Mutating a nanobody against a polymerase beta nucleotidyltransferase domain-containing protein

The target was a polymerase beta nucleotidyltransferase domain-containing protein from Collinsella.

Target sequence: MLSADELDCIRRVCLDHPYVRELYLFGSRARGTQRASSDYDFYARFDEDLMQTRVNHLKLIDELISALRQRVDLMRGEVWSSRDEGLKSEIERDGALVYDRDAQ

Starting nanobody, numbered sequentially along the chain: QVQLQESGGGLVQAGGSLRLSCAASERILINAARGWFRQGPGKEREFAAAISGPGGSTYYADSVKGRFTISRDNDKNTVYLQMNSLKPDDTAVYYCAASRLVITPSEIRPESIDYWGQGTQVTVSS

In silico complex, binder last:
């Protein structure tokens, strides 16, 4: 279950990364079926004009890991494949929008 | 564009019960915030109840706590407000509300709402 503290931590990290437009949580933590050791599975939409390098992406992951004290898997919404379509369906079915830059 | 449709309002005697429904025209993320605000005569629109996030955490205004129950039916894309032990002070237009985001209790404000219904009148007679 996603707590208010977890939400606050996620949003504070995202505020320091202006290229993050939206962040969705999916997987077991979005469904409420997680174990304590479960990863946080995120799907992000980035502002590509502000995104500079792959290093910034890794820095975001590291900061989320530090804030949540758990492994983080971060996926990006610009890559299209049959895998991406299945992921979009999973997010639409069971996901949670946890950060929206335009709502801040 | 998501449209919210309320139903179930009407006239009821004090002590009675009423169940409001709010169907969404398009799928909203199951874990996004859904809820109800109300506006009594001459009053500002105020929070009544919300359900948000994985596991469906529920939140209630103090004035309705213990009497109102919010629930959701994900298959029907619908949220419900069961209102028991109704009082004349519960007379208001009840607005269905939805956000794209998961929200916390401190974020439950009209400004956090992305979609509003047109409202349904609930009148509680003495």
């Amino acid at each position: 279950m996603l707590s208010a503290d977890e939400l606050d931590c996620i949003r504070r990290v995202c505020l320091d990364h202006p290229y993050v437009r939206e962040l969705y949580l999916f997987g077991s933590r979005a469904r409420g079926t997680q174990r304590a050791s479960s990863d946080y599975d995120f799907y992000a939409r980035f502002d590509e004009d502000l995104m500079q390098t792959r290093v910034n992406h890794l820095k975001l992951i590291d900061e989320l890991i530090s804030a949540l004290r758990q492994r983080v898997d971060l996926m990006r919404g610009e890559v299209w494949s049959s895998r991406d379509e299945g992921l979009k369906s999973e997010i639409e079915r069971d996901g949670a929008l946890v950060y929206d830059r335009d709502a801040q | 564009q998501v449209q919210l449709q309320e139903s179930g309002g009407g006239l009821v005697q004090a002590g009675g019960s009423l169940r409001l429904s709010c169907a969404a025209s398009e799928r909203i993320l199951i874990n996004a915030a859904r809820g109800w605000f109300r506006q009594g005569p001459g009053k500002e629109r105020e929070f009544a109840a919300a359900i948000s996030g994985p596991g469906g955490s529920t939140y209630y205004a103090d004035s309705v706590k213990g009497r109102f129950t919010i629930s959701r039916d994900n298959d029907k894309n619908t949220v419900y407000l069961q209102m028991n032990s109704l009082k004349p002070d519960d007379t208001a237009v009840y607005y269905c509300a939805a956000s794209r985001l998961v929200i916390t209790p401190s974020e439950i404000r009209p400004e956090s709402i992305d979609y509003w219904g047109q409202g349904t009148q609930v009148t509680v007679s003495s």

All structures and effects described here were predicted by a model, and none was checked by experiment.

Trial 1. The starting nanobody was the first template. The mutation L29D replaced a CDR1 leucine that rested against the target's Tyr24, Glu92, Ala96 and Leu97. Following L29D, the target was predicted to be bound far worse than by the template. The variant could not be placed reliably. Aspartate probably removed nonpolar contact while bringing a negative charge close to that of Glu92.

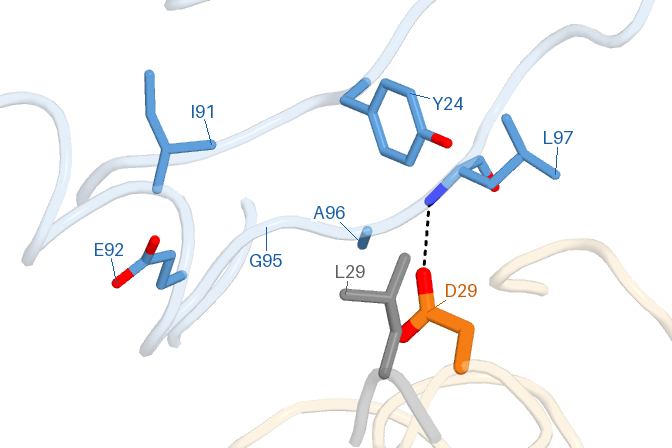
L29D near target Tyr24, Glu92, Ala96 and Leu97, with the old side chain gray, the new one orange and target residues blue. In every panel, a dashed line is a polar contact in that particular model; a bond that most other predictions lack is treated as absent in the text.

Trial 2. L101F changed a CDR3 leucine that lay along Leu97, Val98 and Tyr99 of a target strand. It seemed from the prediction that the L101F variant bound much less strongly than the template. Its position on the target was uncertain. Both residues are hydrophobic, so the likely difficulty was shape, with a flat, rigid ring replacing a branched chain.

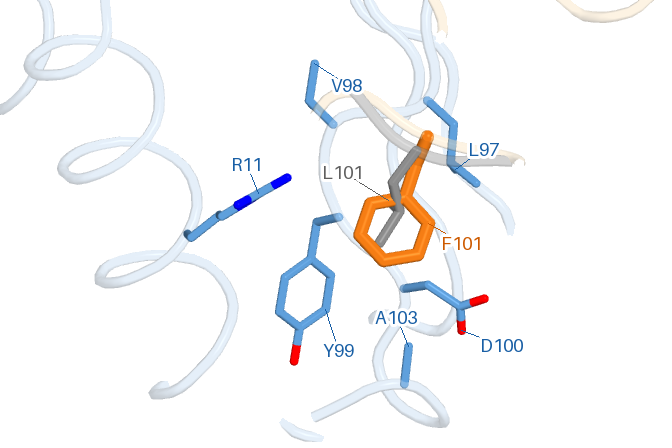
L101F beside target Leu97, Val98 and Tyr99.

Trial 3. T104R replaced a CDR3 threonine that touched Ala4 and Leu7 on a target helix. When T104R was put into the binder, predicted affinity fell. No dependable model of the complex emerged, but a long, charged arginine may have been a poor match for this small nonpolar patch.

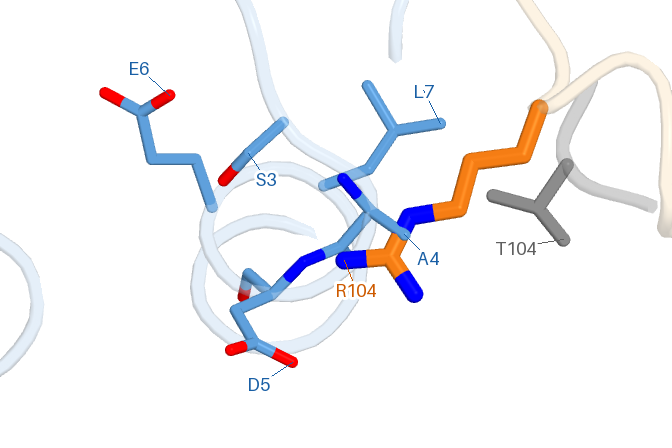
T104R laid onto the template's pose, near target Ala4 and Leu7.

Trial 4. L101W put tryptophan in place of the binder's leucine on target Leu97, Val98 and Tyr99. The L101W variant's computed affinity, compared with the template's, was far lower. Its contacts could not be assigned with confidence. As with phenylalanine, an aromatic ring presumably fitted the strand less well than leucine did.

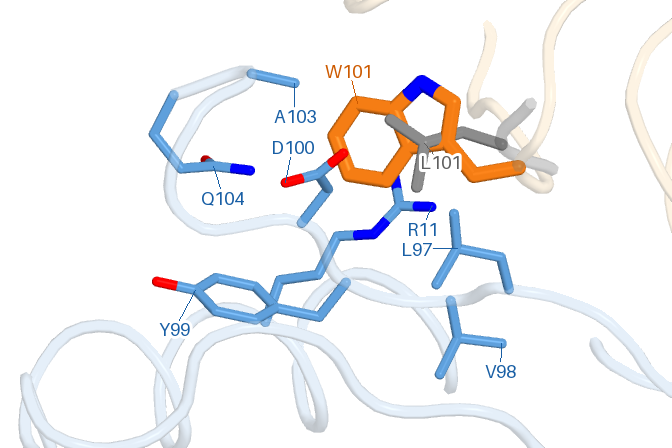
L101W with target Arg11 and the stretch from Leu97 to Asp100.

Trial 5. G55L added a side chain to a CDR2 glycine that only grazed the target's Met1. Following G55L, the target was expected to be bound worse than by the template. The model settled on no clear binding mode. Glycine takes up little room and allows backbone angles that other residues resist, and the loop may have relied on either property.

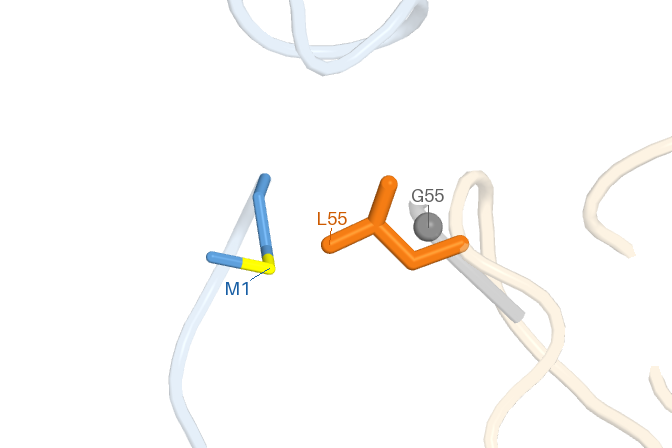
G55L near target Met1.

Trial 6. E107N removed the charge of a CDR3 glutamate that formed a salt bridge with the target's Arg11. In the model, the E107N variant seemed to bind about as strongly as the template, and the mutation was not carried forward. Asn107 made only marginal contact with Arg11. The salt bridge therefore appeared to add little, as can happen when water competes for both charges.

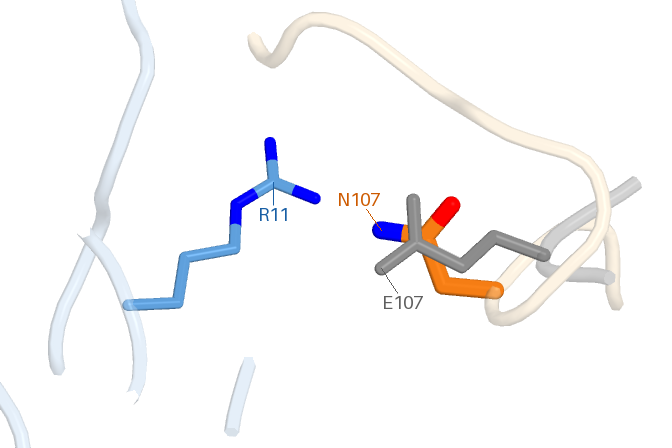
E107N beside target Arg11.

Trial 7. S57R replaced a CDR2 serine that lightly brushed the target's Met1. When S57R was put into the binder, modelled affinity fell sharply. There was no trustworthy structure to explain the loss, although the bulk or charge of arginine may have been hard to accommodate at this edge of the interface.

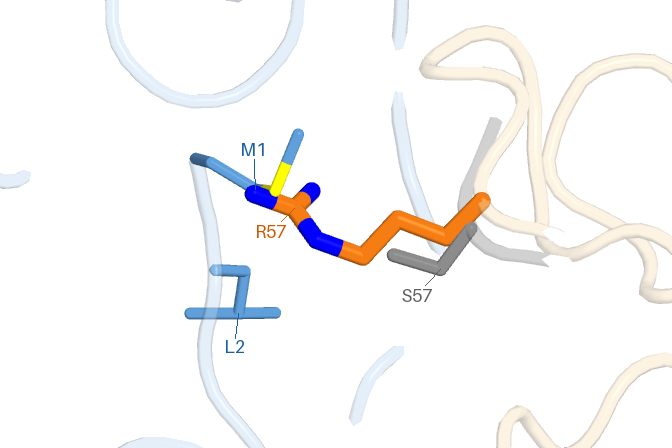
S57R laid onto the template's pose, near target Met1 and Leu2.

Trial 8. G55I put isoleucine at the CDR2 glycine just within reach of target Met1. The G55I variant's predicted affinity was much lower than the template's. Its placement was unreliable. Isoleucine branches next to the backbone and restricts it more than leucine does, so the larger loss was consistent with a loop that needed glycine's freedom.

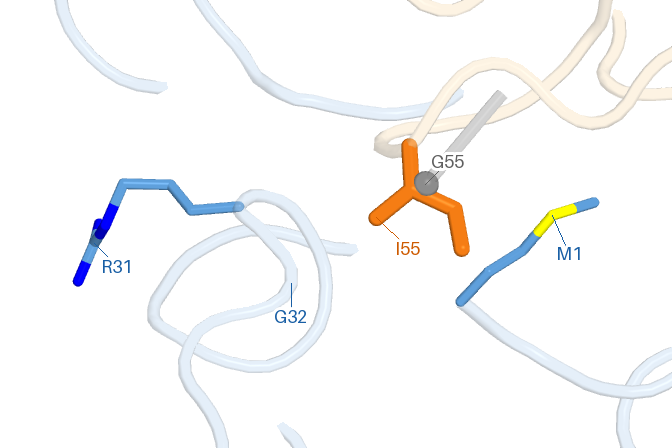
G55I with target Met1, Arg31 and Gly32.

Trial 9. L101Y exchanged the CDR3 leucine on target Leu97, Val98 and Tyr99 for tyrosine. Following L101Y, the target was predicted to be bound worse than by the template. The geometry of the complex remained in doubt. The loss was milder than with phenylalanine or tryptophan, so size alone did not set the penalty, but a ring again seemed a poor substitute for leucine.

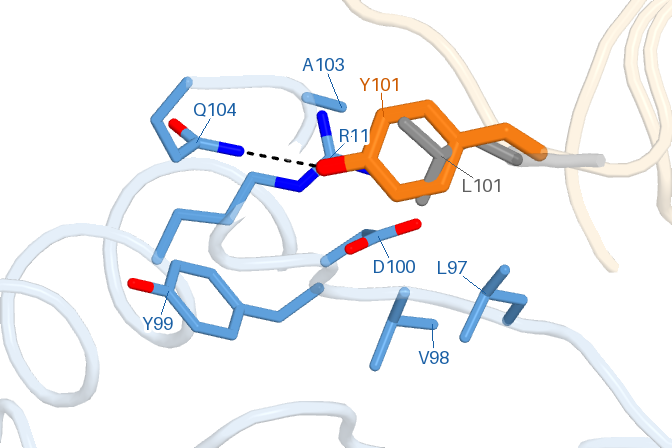
L101Y near target Leu97, Val98, Tyr99 and Ala103.

Trial 10. I30L swapped a CDR1 isoleucine for its isomer at a position that skimmed the target's Arg93 and Asp94. The calculation suggested that the I30L variant bound about as strongly as the template, which was kept. Leu30 retained only a faint contact with Arg93. With so little of either side chain against the target, the position of the branch probably mattered little.

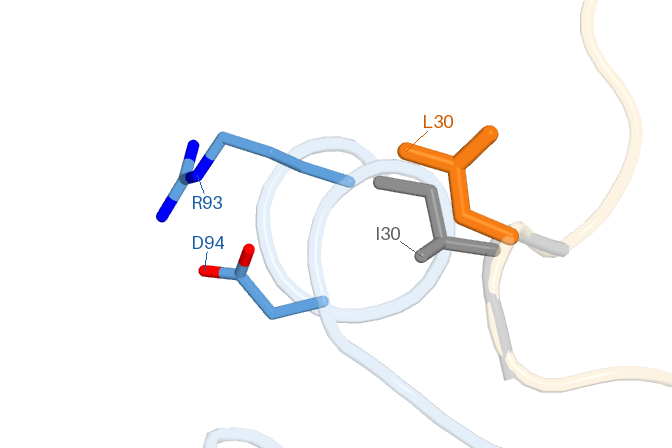
I30L beside target Arg93 and Asp94.

Trial 11. N31F replaced a CDR1 asparagine that hydrogen-bonded to the backbone of target Ala30, Asp94 and Gly95 and leaned on Ala96. When N31F was put into the binder, computed affinity dropped. The variant had no well-defined place on the target. A phenylalanine side chain cannot make the hydrogen bonds of an amide, so it probably gave up a link to two separate stretches of the target chain.

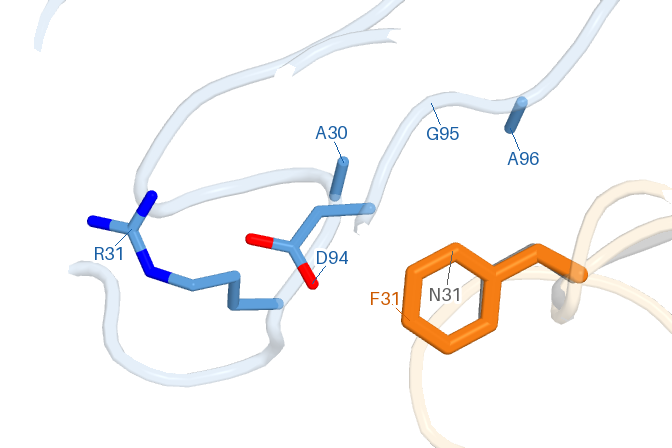
N31F among target Ala30, Asp94, Gly95 and Ala96.

Trial 12. E107G removed the whole side chain of the CDR3 glutamate paired with target Arg11. Compared with the template's, the E107G variant's predicted affinity was far lower. No reliable contacts could be read. Loss of the salt bridge was an unlikely explanation, since asparagine had given it up without penalty. More plausibly, glycine loosened CDR3 and made its binding conformation harder to hold.

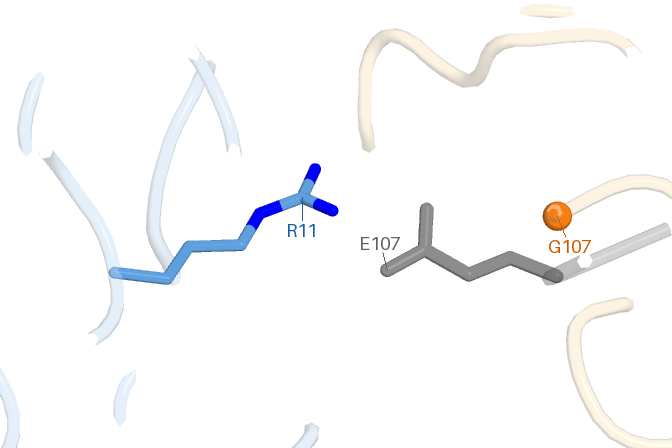
E107G near target Arg11.

Trial 13. L29F enlarged the CDR1 leucine that sat among target Tyr24, Glu92, Ala96 and Leu97. Following L29F, the target was modelled as bound worse than by the template. Phe29 still met Tyr24 and Glu92 but no longer Ala96 or Leu97, and the binder's Pro54 lost its contact with target Leu2. Together with L29D, this suggested that the site needed leucine's shape as well as its nonpolar character.

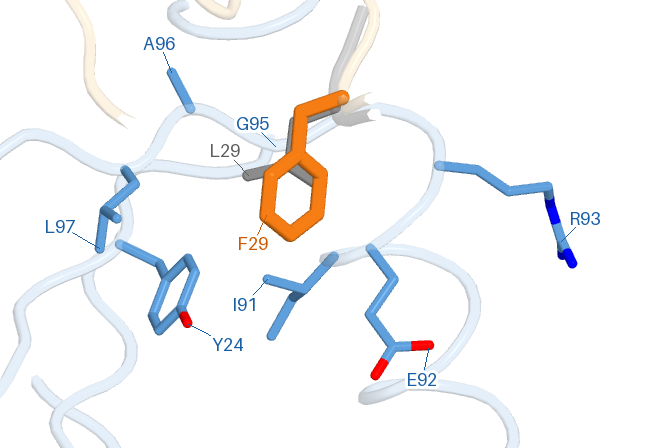
L29F with target Tyr24, Glu92, Ala96 and Leu97.

Trial 14. P54N replaced a CDR2 proline that lay against the target's Leu2 and Ala30. It seemed from the prediction that the P54N variant bound more strongly than the template, and it became the new template. Asn54 hydrogen-bonded to the backbone of target Ala30 and Arg31 and also rested against Arg31. Elsewhere, the binder's Asn31 and Val102 gained contact with target Met1, while its Thr104 lost contact with target Leu7. The gain probably came from offering an amide to backbone groups that proline could not bond with, perhaps helped by the new packing around Met1.

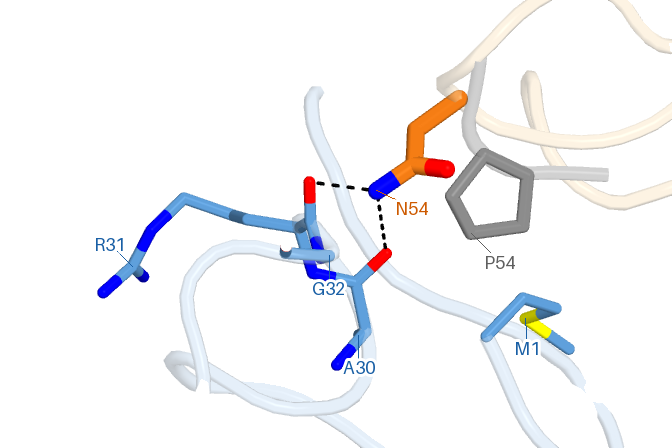
P54N, with the old binder laid onto the new pose, near target Met1, Ala30 and Arg31.

Trial 15. On the template carrying Asn54, G56A added a methyl group to a CDR2 glycine that had no consistent contact with the target. When G56A was put into the binder, expected affinity fell. Ala56 made no lasting contact either, so the interface did not explain the result. An effect on the shape of the loop was one possibility.

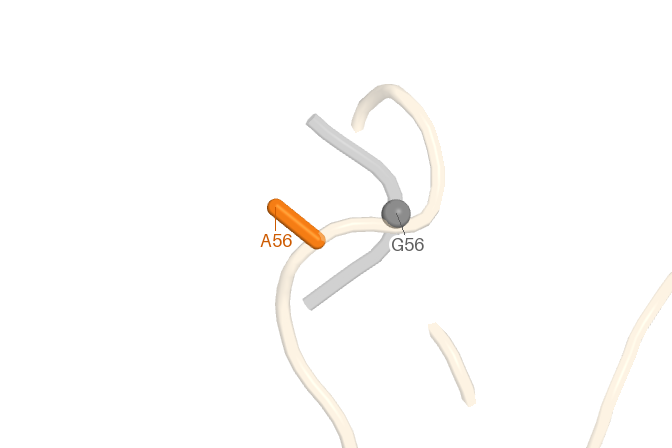
G56A, with no target residue close enough to be drawn.

Trial 16. V102Y replaced a CDR3 valine that touched target Met1, Leu7 and Ala96, and whose backbone hydrogen-bonded to Arg11 and to the backbone of Leu97. The V102Y variant's predicted affinity was far higher than the template's, and the mutation was carried forward with P54N. Tyr102 kept both backbone bonds and the contacts with Met1 and Leu7, gave up Ala96, and added a hydrogen bond to the backbone of target Leu2. The ring likely covered the nonpolar surface while carrying its hydroxyl to a partner that valine could not use. The binder also lost two interactions with target Arg11, a contact from Leu101 and the salt bridge from Glu107, which again suggested that the bridge was dispensable.

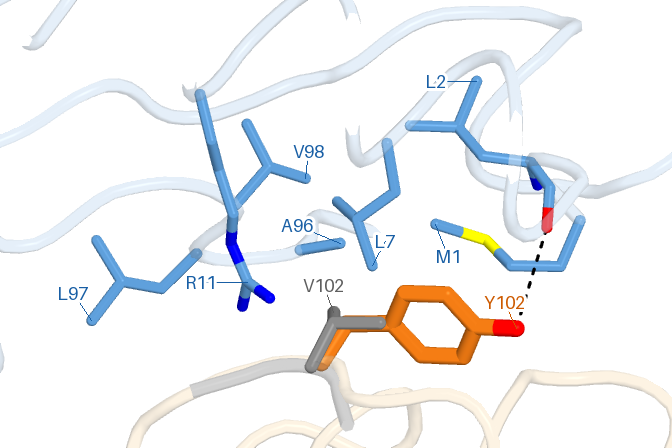
V102Y among target Met1, Leu2, Leu7, Arg11 and Leu97.

Trial 17. On the template carrying Asn54 and Tyr102, R100Y replaced a CDR3 arginine that formed salt bridges with target Glu22 and Asp100 and lay against Leu97. Following R100Y, the target was predicted to be bound far worse than by the template. The model gave no convincing arrangement for the complex. Neutral tyrosine presumably left the two acidic residues without their positive partner.

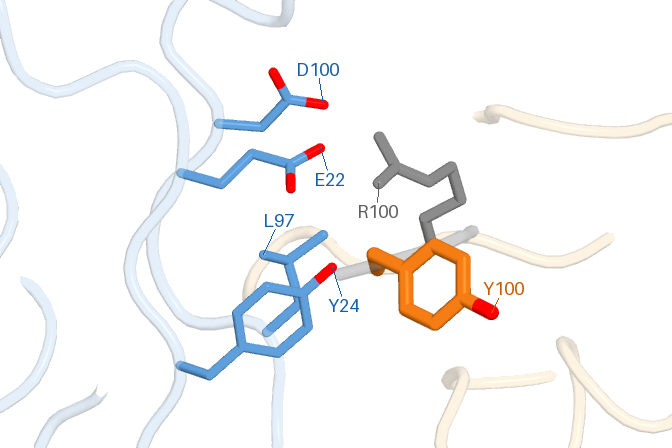
R100Y laid onto the template's pose, near target Glu22, Tyr24, Leu97 and Asp100.

Trial 18. L101Y was made again, now in the doubly mutated template, where the leucine touched target Leu97, Val98, Tyr99 and Asp100. In the model, the L101Y variant seemed to bind much less strongly than the template. Tyr101 kept the contact with Leu97 and reached target Ala103, but left the other three strand residues. The binder's Asn54 also lost its hydrogen bond to the backbone of target Arg31, and Thr104 lost contact with target Ala4. The ring apparently could not lie along the strand as leucine had, and may have shifted the rest of the binder.

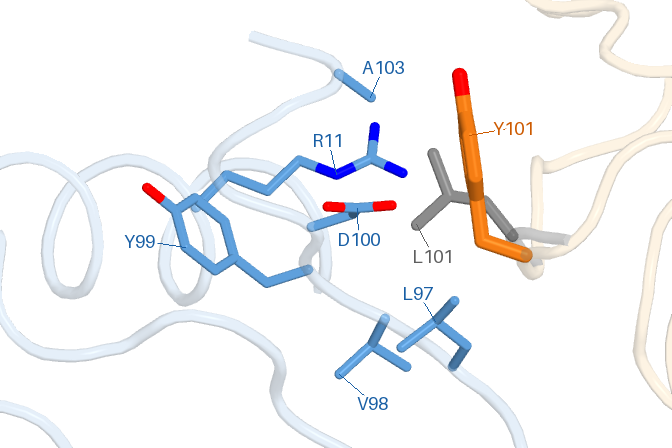
L101Y with target Leu97, Val98, Tyr99, Asp100 and Ala103.

The best design overall carried P54N and V102Y. It was predicted to bind far better than the starting nanobody, and its interface was modelled with confidence.

Final sequence: QVQLQESGGGLVQAGGSLRLSCAASERILINAARGWFRQGPGKEREFAAAISGNGGSTYYADSVKGRFTISRDNDKNTVYLQMNSLKPDDTAVYYCAASRLYITPSEIRPESIDYWGQGTQVTVSS

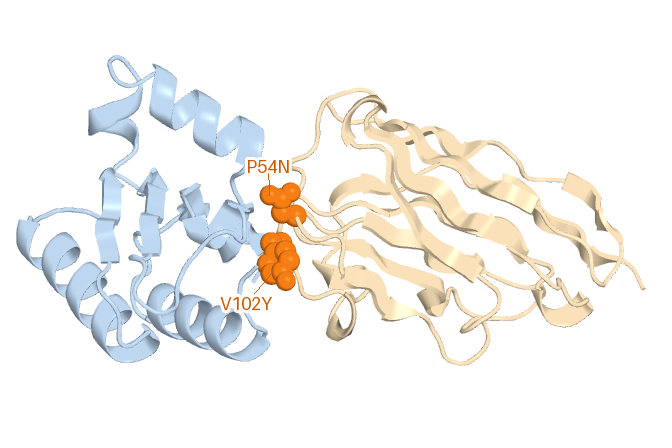
The whole final complex, with the target pale blue, the binder pale orange and the side chains changed by P54N and V102Y as orange spheres.

The predictions favored a binder that gripped the target strand from Ala96 to Asp100 and hydrogen-bonded to the target backbone nearby. In CDR3, this meant a positively charged arginine at 100 for target Glu22 and Asp100, leucine at 101 along the strand, tyrosine at 102 reaching the target's N-terminal residues, and a small residue such as threonine at 104 beside target Ala4. In the other loops, they favored nonpolar leucine at 29 and asparagines at 31 and 54, whose amides could pair with the target backbone.

The predictions went against aromatic rings at binder positions 29, 31, 100 and 101, aspartate at 29, arginine at 57 or 104, and the side chains tried in place of Gly55 and Gly56. They tolerated leucine at 30 and asparagine at 107, where the salt bridge appeared optional but glycine was strongly disfavored.